User: How can a small binder grip a helical surface where aromatic and greasy side chains lie among charged and polar ones? The target is a DUF309 domain-containing protein from Ignavibacteria, or possibly one domain of it, and the binder is an 89-residue minibinder.

Target: MFKQIEEGVKLFNEHDFFAAHDFFENLWMNAESSDRLFFQGMLQISVGGYHLLNQNYKGSLSQYKKGTEKLTNYLPDYKGIQLDILLQKIDNIIQDLEIYFSQGKIEITSNKIPKIEKI

Starting binder: MDDDDDDDDDERREAQRELRRELFRIFRIARRIVRALAGDGSVSREDLESFFEAVLGELEESAPDAGMRELVDEAKERMEDWLDIFFPE

In silico complex, binder last:
Amino acid sequence: MFKQIEEGVKLFNEHDFFAAHDFFENLWMNAESSDRLFFQGMLQISVGGYHLLNQNYKGSLSQYKKGTEKLTNYLPDYKGIQLDILLQKIDNIIQDLEIYFSQGKIEITSNKIPKIEKI
Amino acid sequence: MDDDDDDDDDERREAQRELRRELFRIFRIARRIVRALAGDGSVSREDLESFFEAVLGELEESAPDAGMRELVDEAKERMEDWLDIFFPE
Repeated sequence: MFKQIEEGVKLFNEHDFFAAHDFFENLWMNAESSDRLFFQGMLQISVGGYHLLNQNYKGSLSQYKKGTEKLTNYLPDYKGIQLDILLQKIDNIIQDLEIYFSQGKIEITSNKIPKIEKI
Repeated sequence: MDDDDDDDDDERREAQRELRRELFRIFRIARRIVRALAGDGSVSREDLESFFEAVLGELEESAPDAGMRELVDEAKERMEDWLDIFFPE
């Protein structure tokens, strides 16, 4: 359960988002069909963080939206992590990015990127 | 009944696993190619996107069942994600 994803969670929480995305992509390649959407969602929120740190706000918004949409299928918790809390905090980032593109007045910072928390 | 039916099911499952492994081998090679060509600057994002859409489209048309077709669709999305990483706008 959590041991399967533990290293990816650690990489995500350290903001090593490219490595986190790689980790979850490798899990996707070997996953049972029921877990493929979960690992895709996890790799996409990692790419969302990657883009955010590189100030690619268009890419960040796109990937966060795709990833959170997939992860709603596993709410509230899955494989030992609190998904409902994670998705709520990522939705806050999505809202900030949408305001950024509509108004251009808001500062986008990476300090809102949530930690993935264990149950 | 029985042993022959079991052998056929095992062979079918092994063939599906083999096909899945080959898809992901191709997928990992494609990722390495995208990464290398992005660094080179000699190929546009649009060219690579068109190339991979053609390759994955042929795999999708050749897919033996809905499960494999779904896996090809997933690979298409992964490829688009890579293009965004290596060819950022």

Reply: It has to cover the nonpolar patches while finding partners for the polar groups it buries. The starting design uses helices 1 and 3 to flank target W28 and reach along to target F18 and Y50. All structures and binding outcomes here come from computation, not measurement. Mutations are always in the binder, and the residues they touch are the target's. Each candidate is compared with the reference, the best design so far.

User: What happens with F27M/D81Y/W82Y?

Reply: F27 rests on target E25, W28 and M29, D81 hydrogen-bonds to Q44 and Q63, and W82 to E25. Computed binding goes down sharply, and the model finds no reliable placement. Reshaping three contact residues on both helices may disturb the fit too widely.

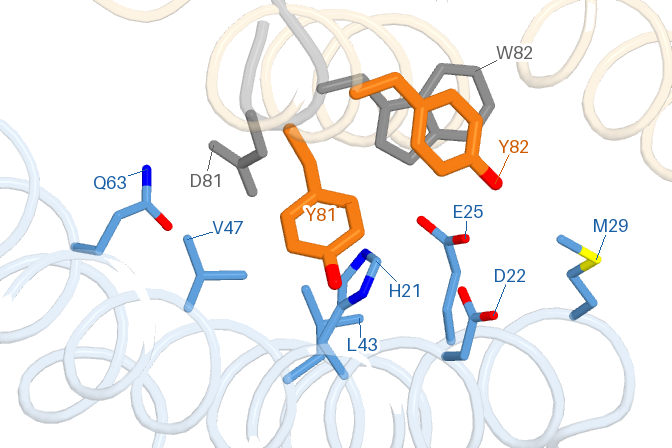
D81Y and W82Y overlaid on the reference pose near target E25, V47 and Q63, with old side chains gray, new ones orange and target residues blue. Each close-up shows one of several predicted models, with close polar atoms joined by dashes; the text counts only contacts that most of the models share.

User: And R31H/L71I/E89V?

Reply: R31 forms salt bridges with target D22 and E25, L71 leans on R36, and E89 pairs with K58. This candidate is expected to be a much weaker binder, with no dependable pose. Histidine is mostly neutral and valine uncharged, but lost ion pairs cannot be separated from the effect of branching at 71.

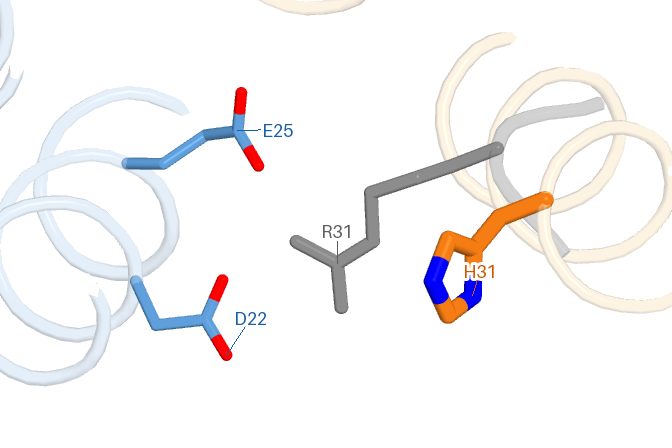
R31H overlaid on the reference pose beside target D22 and E25.

User: How about R20M/F24V/L71E?

Reply: R20 hydrogen-bonds to the target backbone at M29 and A31, F24 covers W28 and M29, and L71 meets R36. The candidate falls far behind in the prediction, and its position is uncertain. Valine probably covers less of the greasy patch than phenylalanine does.

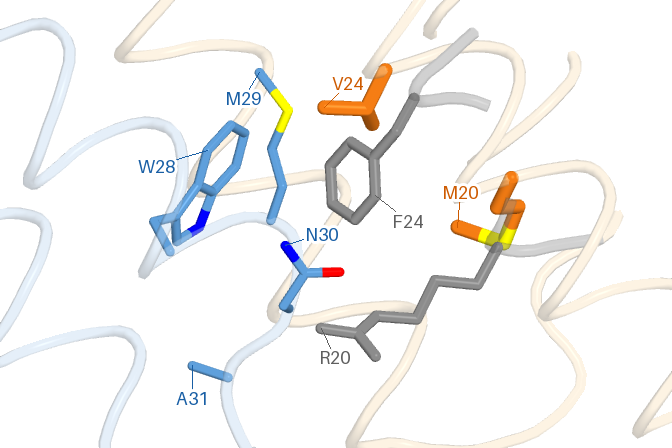
R20M and F24V overlaid on the reference pose near target W28, M29 and A31.

User: What does R35Q/E70D/E77K do?

Reply: R35 lies against target F18, E70 grazes R36, and E77 engages both Q44 and the target's K70. These mutations are expected to reduce affinity greatly, leaving no trustworthy pose. Lysine at 77 would face another lysine, so repulsion is a plausible contributor.

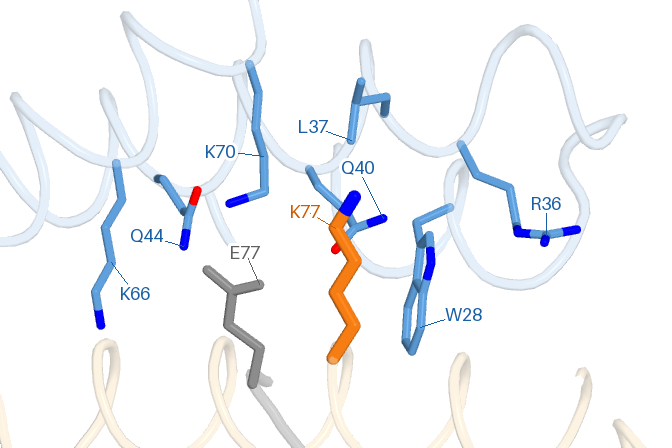
E77K overlaid on the reference pose near target Q44, K66 and K70.

User: What about A75S/E77D/R78L?

Reply: A75 brushes target W28, and E77 holds Q44 and K70. R78 lies across W28, Q40 and L43 and hydrogen-bonds to Q40, close to the like charge of K70. By the model, this candidate is far less likely to bind, and its contacts are unclear. Aspartate may fall short of glutamate's partners, though any of the three could be responsible.

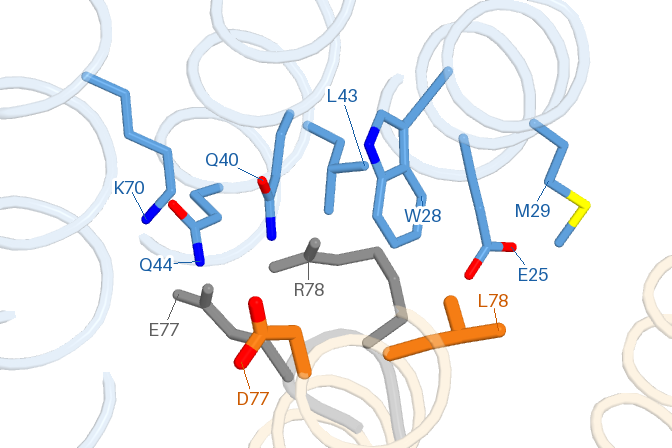
R78L and E77D with target W28, Q40, L43, Q44 and K70.

User: And F27Y/E77D/D81S?

Reply: F27 sits on target E25, W28 and M29, while E77 and D81 share Q44 and reach K70 and Q63 respectively. Computed binding drops steeply, with no settled pose. Shortening both partners of Q44 could undo this polar network.

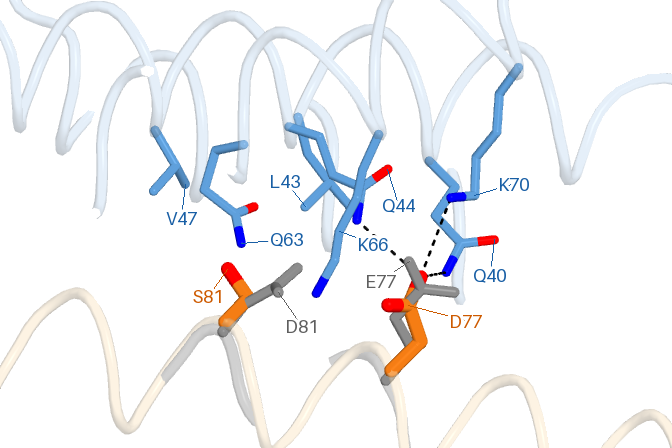
E77D and D81S near target Q44, Q63 and K70.

User: How does R31N/E80L/E89Q fare?

Reply: R31 pairs with target D22 and E25, E80 has no lasting target contact, and E89 pairs with K58. This one comes out ahead in the prediction and becomes the reference. Neither N31 nor L80 holds a steady contact, Q89 only skims K58, and binder R20 loses its bond to A31. The contacts do not explain the gain, but those original salt bridges appear dispensable.

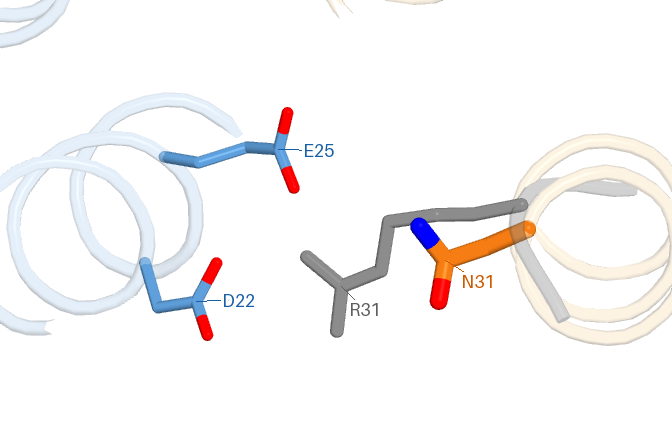
R31N beside target D22 and E25.

User: From there, what about R28L/R78W/D81L?

Reply: Binder R28 just reaches target M29, R78 spans W28, Q40 and L43, and D81 bonds to Q63. A much weaker binder is expected, and no convincing pose emerges. Tryptophan may crowd position 78, and leucine cannot hydrogen-bond to Q63.

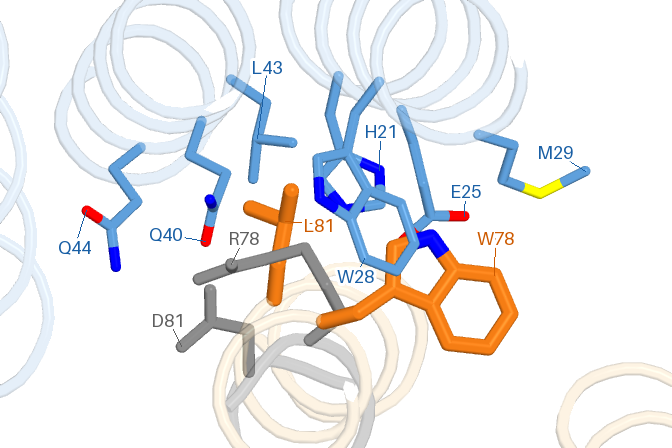
R78W and D81L overlaid on the reference pose near target W28, L43 and Q44.

User: And R20E/R35P/R78K?

Reply: R20 bonds to the backbone of target M29, R35 touches F18 and now pairs with D22, and R78 contacts W28, Q40 and L43. The candidate trails badly in the prediction, without a credible placement. Proline lacks the backbone NH that a helix needs, so it may distort helix 1.

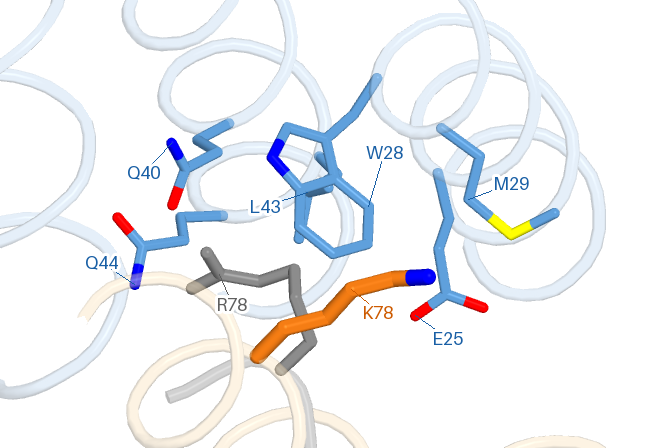
R78K overlaid on the reference pose near target W28, Q40 and L43.

User: What follows from F24Y/D81K/I85M?

Reply: F24 covers target W28 and M29, D81 bonds to Q63, and I85 nestles against V47 and Y50. Binding is much less likely by the model, which cannot place the binder firmly. One possibility is that lysine at 81 brings positive charge too close to target K66.

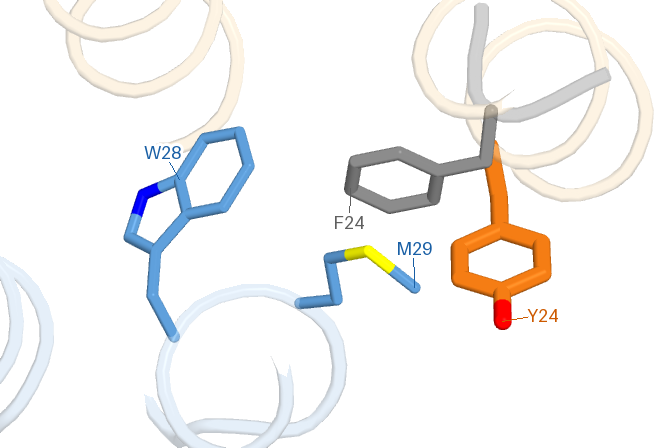
F24Y overlaid on the reference pose against target W28 and M29.

User: How about R28K/E74D/I85P?

Reply: Binder R28 grazes target M29, and I85 meets V47 and Y50. E74 hydrogen-bonds to W28 and Q40 and forms a salt bridge with R36. Computed binding goes far down, and the pose is unresolved. A shorter acid may miss those partners, while proline could disrupt the end of helix 3.

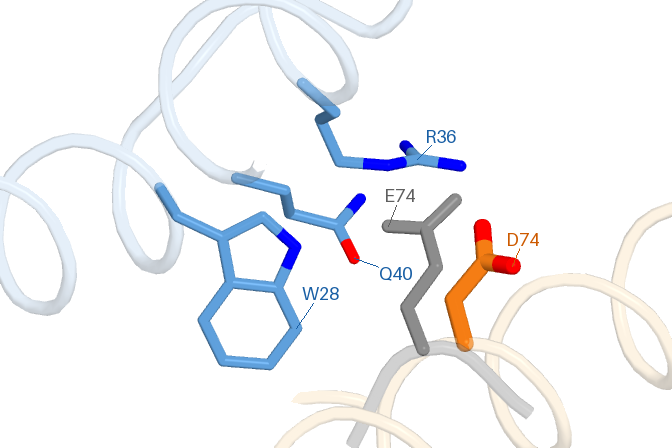
E74D overlaid on the reference pose among target W28, R36 and Q40.

User: And F27V/R28K/A75T?

Reply: F27 lies over target E25, W28 and M29, binder R28 skims M29, and A75 sits against W28. The set is expected to reduce affinity severely, with no clear docking position. Valine gives up the ring's broad surface, and threonine may be too bulky beside W28.

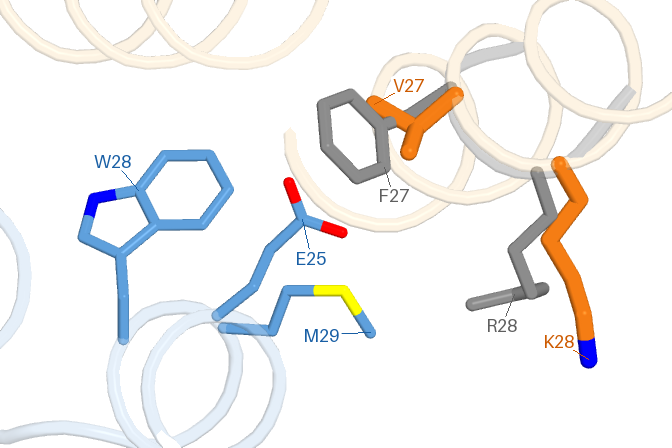
F27V and R28K overlaid on the reference pose near target E25, W28 and M29.

User: What about E70D/L71Q/E77D?

Reply: Binder E70 brushes target R36, L71 rests on W28 and R36, and E77 holds Q44 and K70. This lands well behind in the prediction, with no reliable contacts to read. Every candidate carrying E77D has fared poorly, which suggests that reach matters as well as charge, although the mutation never appears alone.

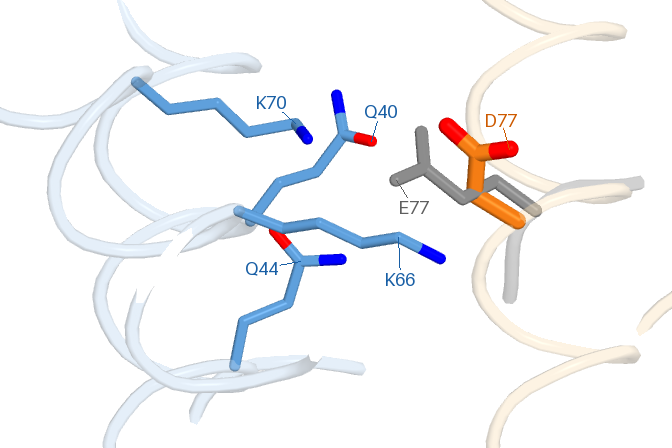
E77D overlaid on the reference pose near target Q44 and K70.

User: How does L71F/E74D/D84N compare?

Reply: L71 contacts target W28 and R36, E74 links W28, R36 and Q40, and D84 lightly touches H51, N56 and Q63. It is expected to be a far weaker binder, and its placement is doubtful. The shortened acid is again a suspect, and phenylalanine may crowd the same corner.

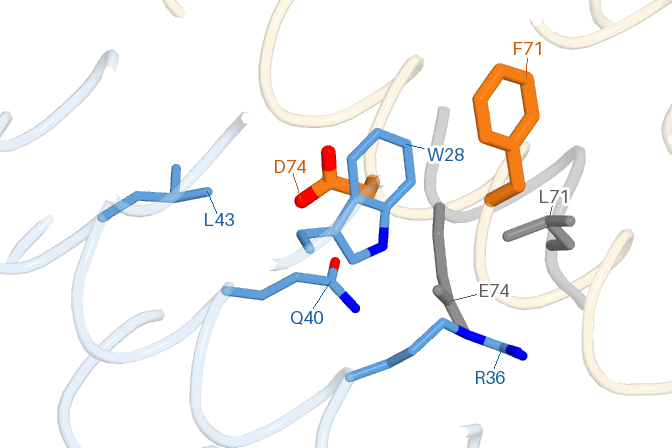
E74D and L71F overlaid on the reference pose near target W28, R36 and Q40.

User: And N31K/G67A/R78L?

Reply: N31 has no steady partner, G67 grazes target R36, and R78 spans W28, Q40 and L43, bonding to Q40 near the positive K70. Computed binding goes up, making this the reference. K31 pairs with target D22 and E25 and hydrogen-bonds to H21, while binder R35 lets go of D22. A67 still only grazes R36. L78 rests on W28 and L43, plausibly keeping the nonpolar contact without the repulsion. R78L also appeared in a poor candidate with A75S/E77D, so its surroundings seem to matter, and credit here is shared.

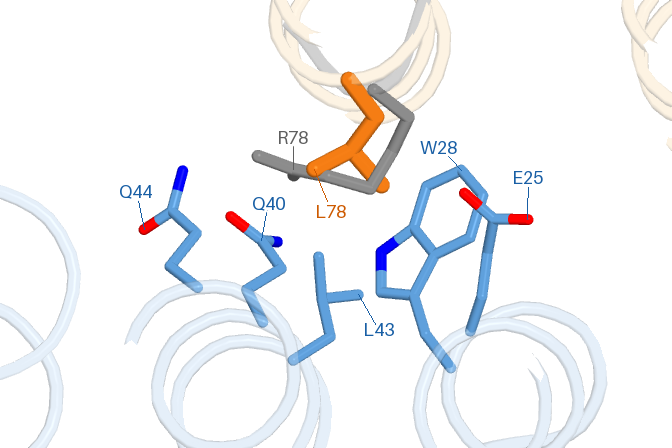
R78L with target W28, Q40 and L43.

User: What happens with E74Y/W82K/F86N?

Reply: E74 ties together target W28, R36 and Q40, W82 bonds to E25, and F86 lies on F18. The candidate is far less likely to bind, by the model. Y74 lies against L37, Q40 and K70 and makes a backbone hydrogen bond with Q40, but the links to W28 and R36 are gone. K82 pairs with E25, N86 hardly reaches F18, and binder F27 slips off W28 and M29. The new contacts apparently cannot replace the lost grip around W28 and F18.

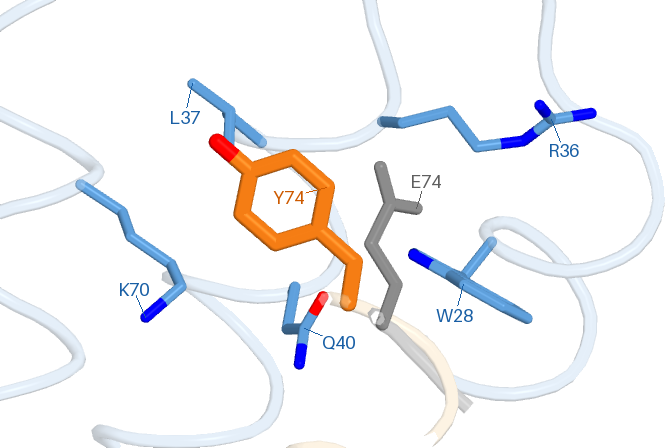
E74Y among target W28, R36, L37, Q40 and K70.

User: And R35M/L78Y/D81N?

Reply: R35 touches target F18, L78 sits on W28 and L43, and D81 bonds to Q44 and Q63 and pairs with K66. A large drop in affinity is expected, and no firm pose is found. Like tryptophan earlier, tyrosine may be too big for position 78.

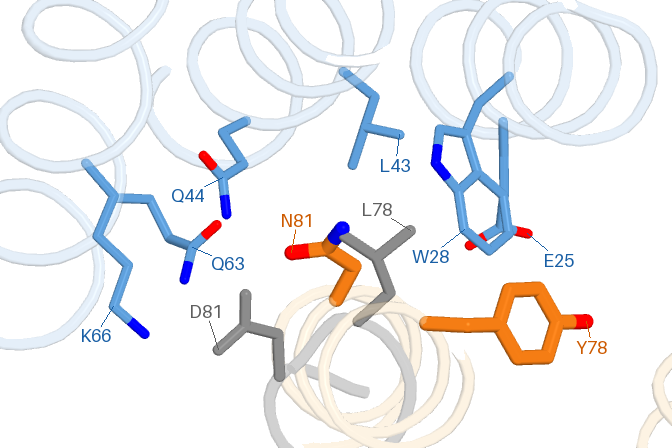
L78Y and D81N overlaid on the reference pose near target W28, L43, Q44 and Q63.

User: What about R20K/F27Y/D81T?

Reply: R20 bonds to the backbone of target M29, near the like charge of R36. F27 covers E25, W28 and M29, and D81 engages Q44, Q63 and K66. This is expected to be a stronger binder and becomes the reference. K20 has no steady contact, while Y27 keeps the ring's packing and adds a hydrogen bond to E25. T81 gives up the K66 salt bridge but keeps both glutamine bonds and touches V47, and binder L78 gains contact with Q40. Threonine's hydroxyl and methyl seem to suit this mixed spot. The earlier F27Y candidate may therefore have suffered from E77D/D81S, though no mutation is tested alone.

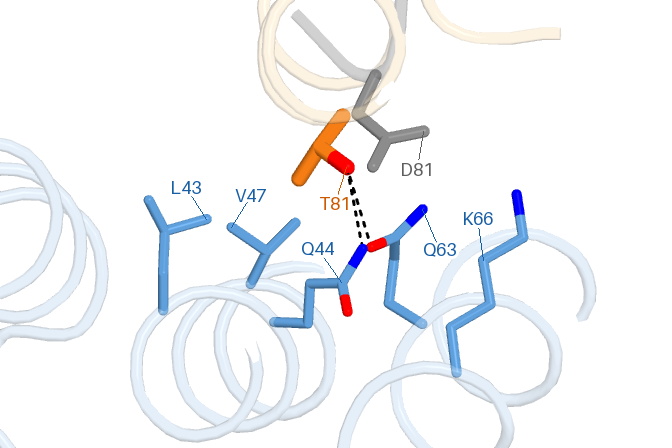
D81T with target Q44, V47, Q63 and K66.

User: Which design is best overall, and what does this target want?

Reply: That last candidate, which comes out far ahead of the start in the prediction and has a confidently modelled interface. It carries R20K/F27Y/R31K/G67A/R78L/E80L/D81T/E89Q.

Final binder: MDDDDDDDDDERREAQRELKRELFRIYRIAKRIVRALAGDGSVSREDLESFFEAVLGELEESAPDAAMRELVDEAKELMLTWLDIFFPQ

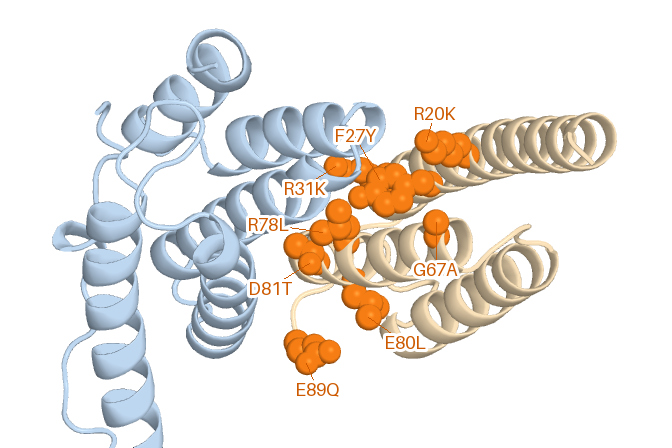
The final complex, with the target pale blue, the binder pale orange and side chains that differ from the start as orange spheres.

The predictions favor nonpolar cover around target W28, M29 and L43, supplied by aromatic rings at binder 24 and 27, leucines at 71 and 78, and a small alanine at 75. Further along, binder R35, I85 and F86 cover target F18, with I85 also meeting V47 and Y50.

For the polar contacts, they favor full-length glutamates at 74, facing target W28, R36 and Q40, and at 77, facing Q44 and K70. Threonine at 81 serves Q44 and Q63, while binder Y27, K31 and W82 converge on target E25. The original contacts at 20 and 89 look expendable.

Since mutations always came in groups, the cautions are inferences: avoid shortening or reversing the acids at 74 and 77, bulky rings at 78, large side chains at 81, proline in the contact helices, and shrinking the aromatics that cover target W28, M29 and F18.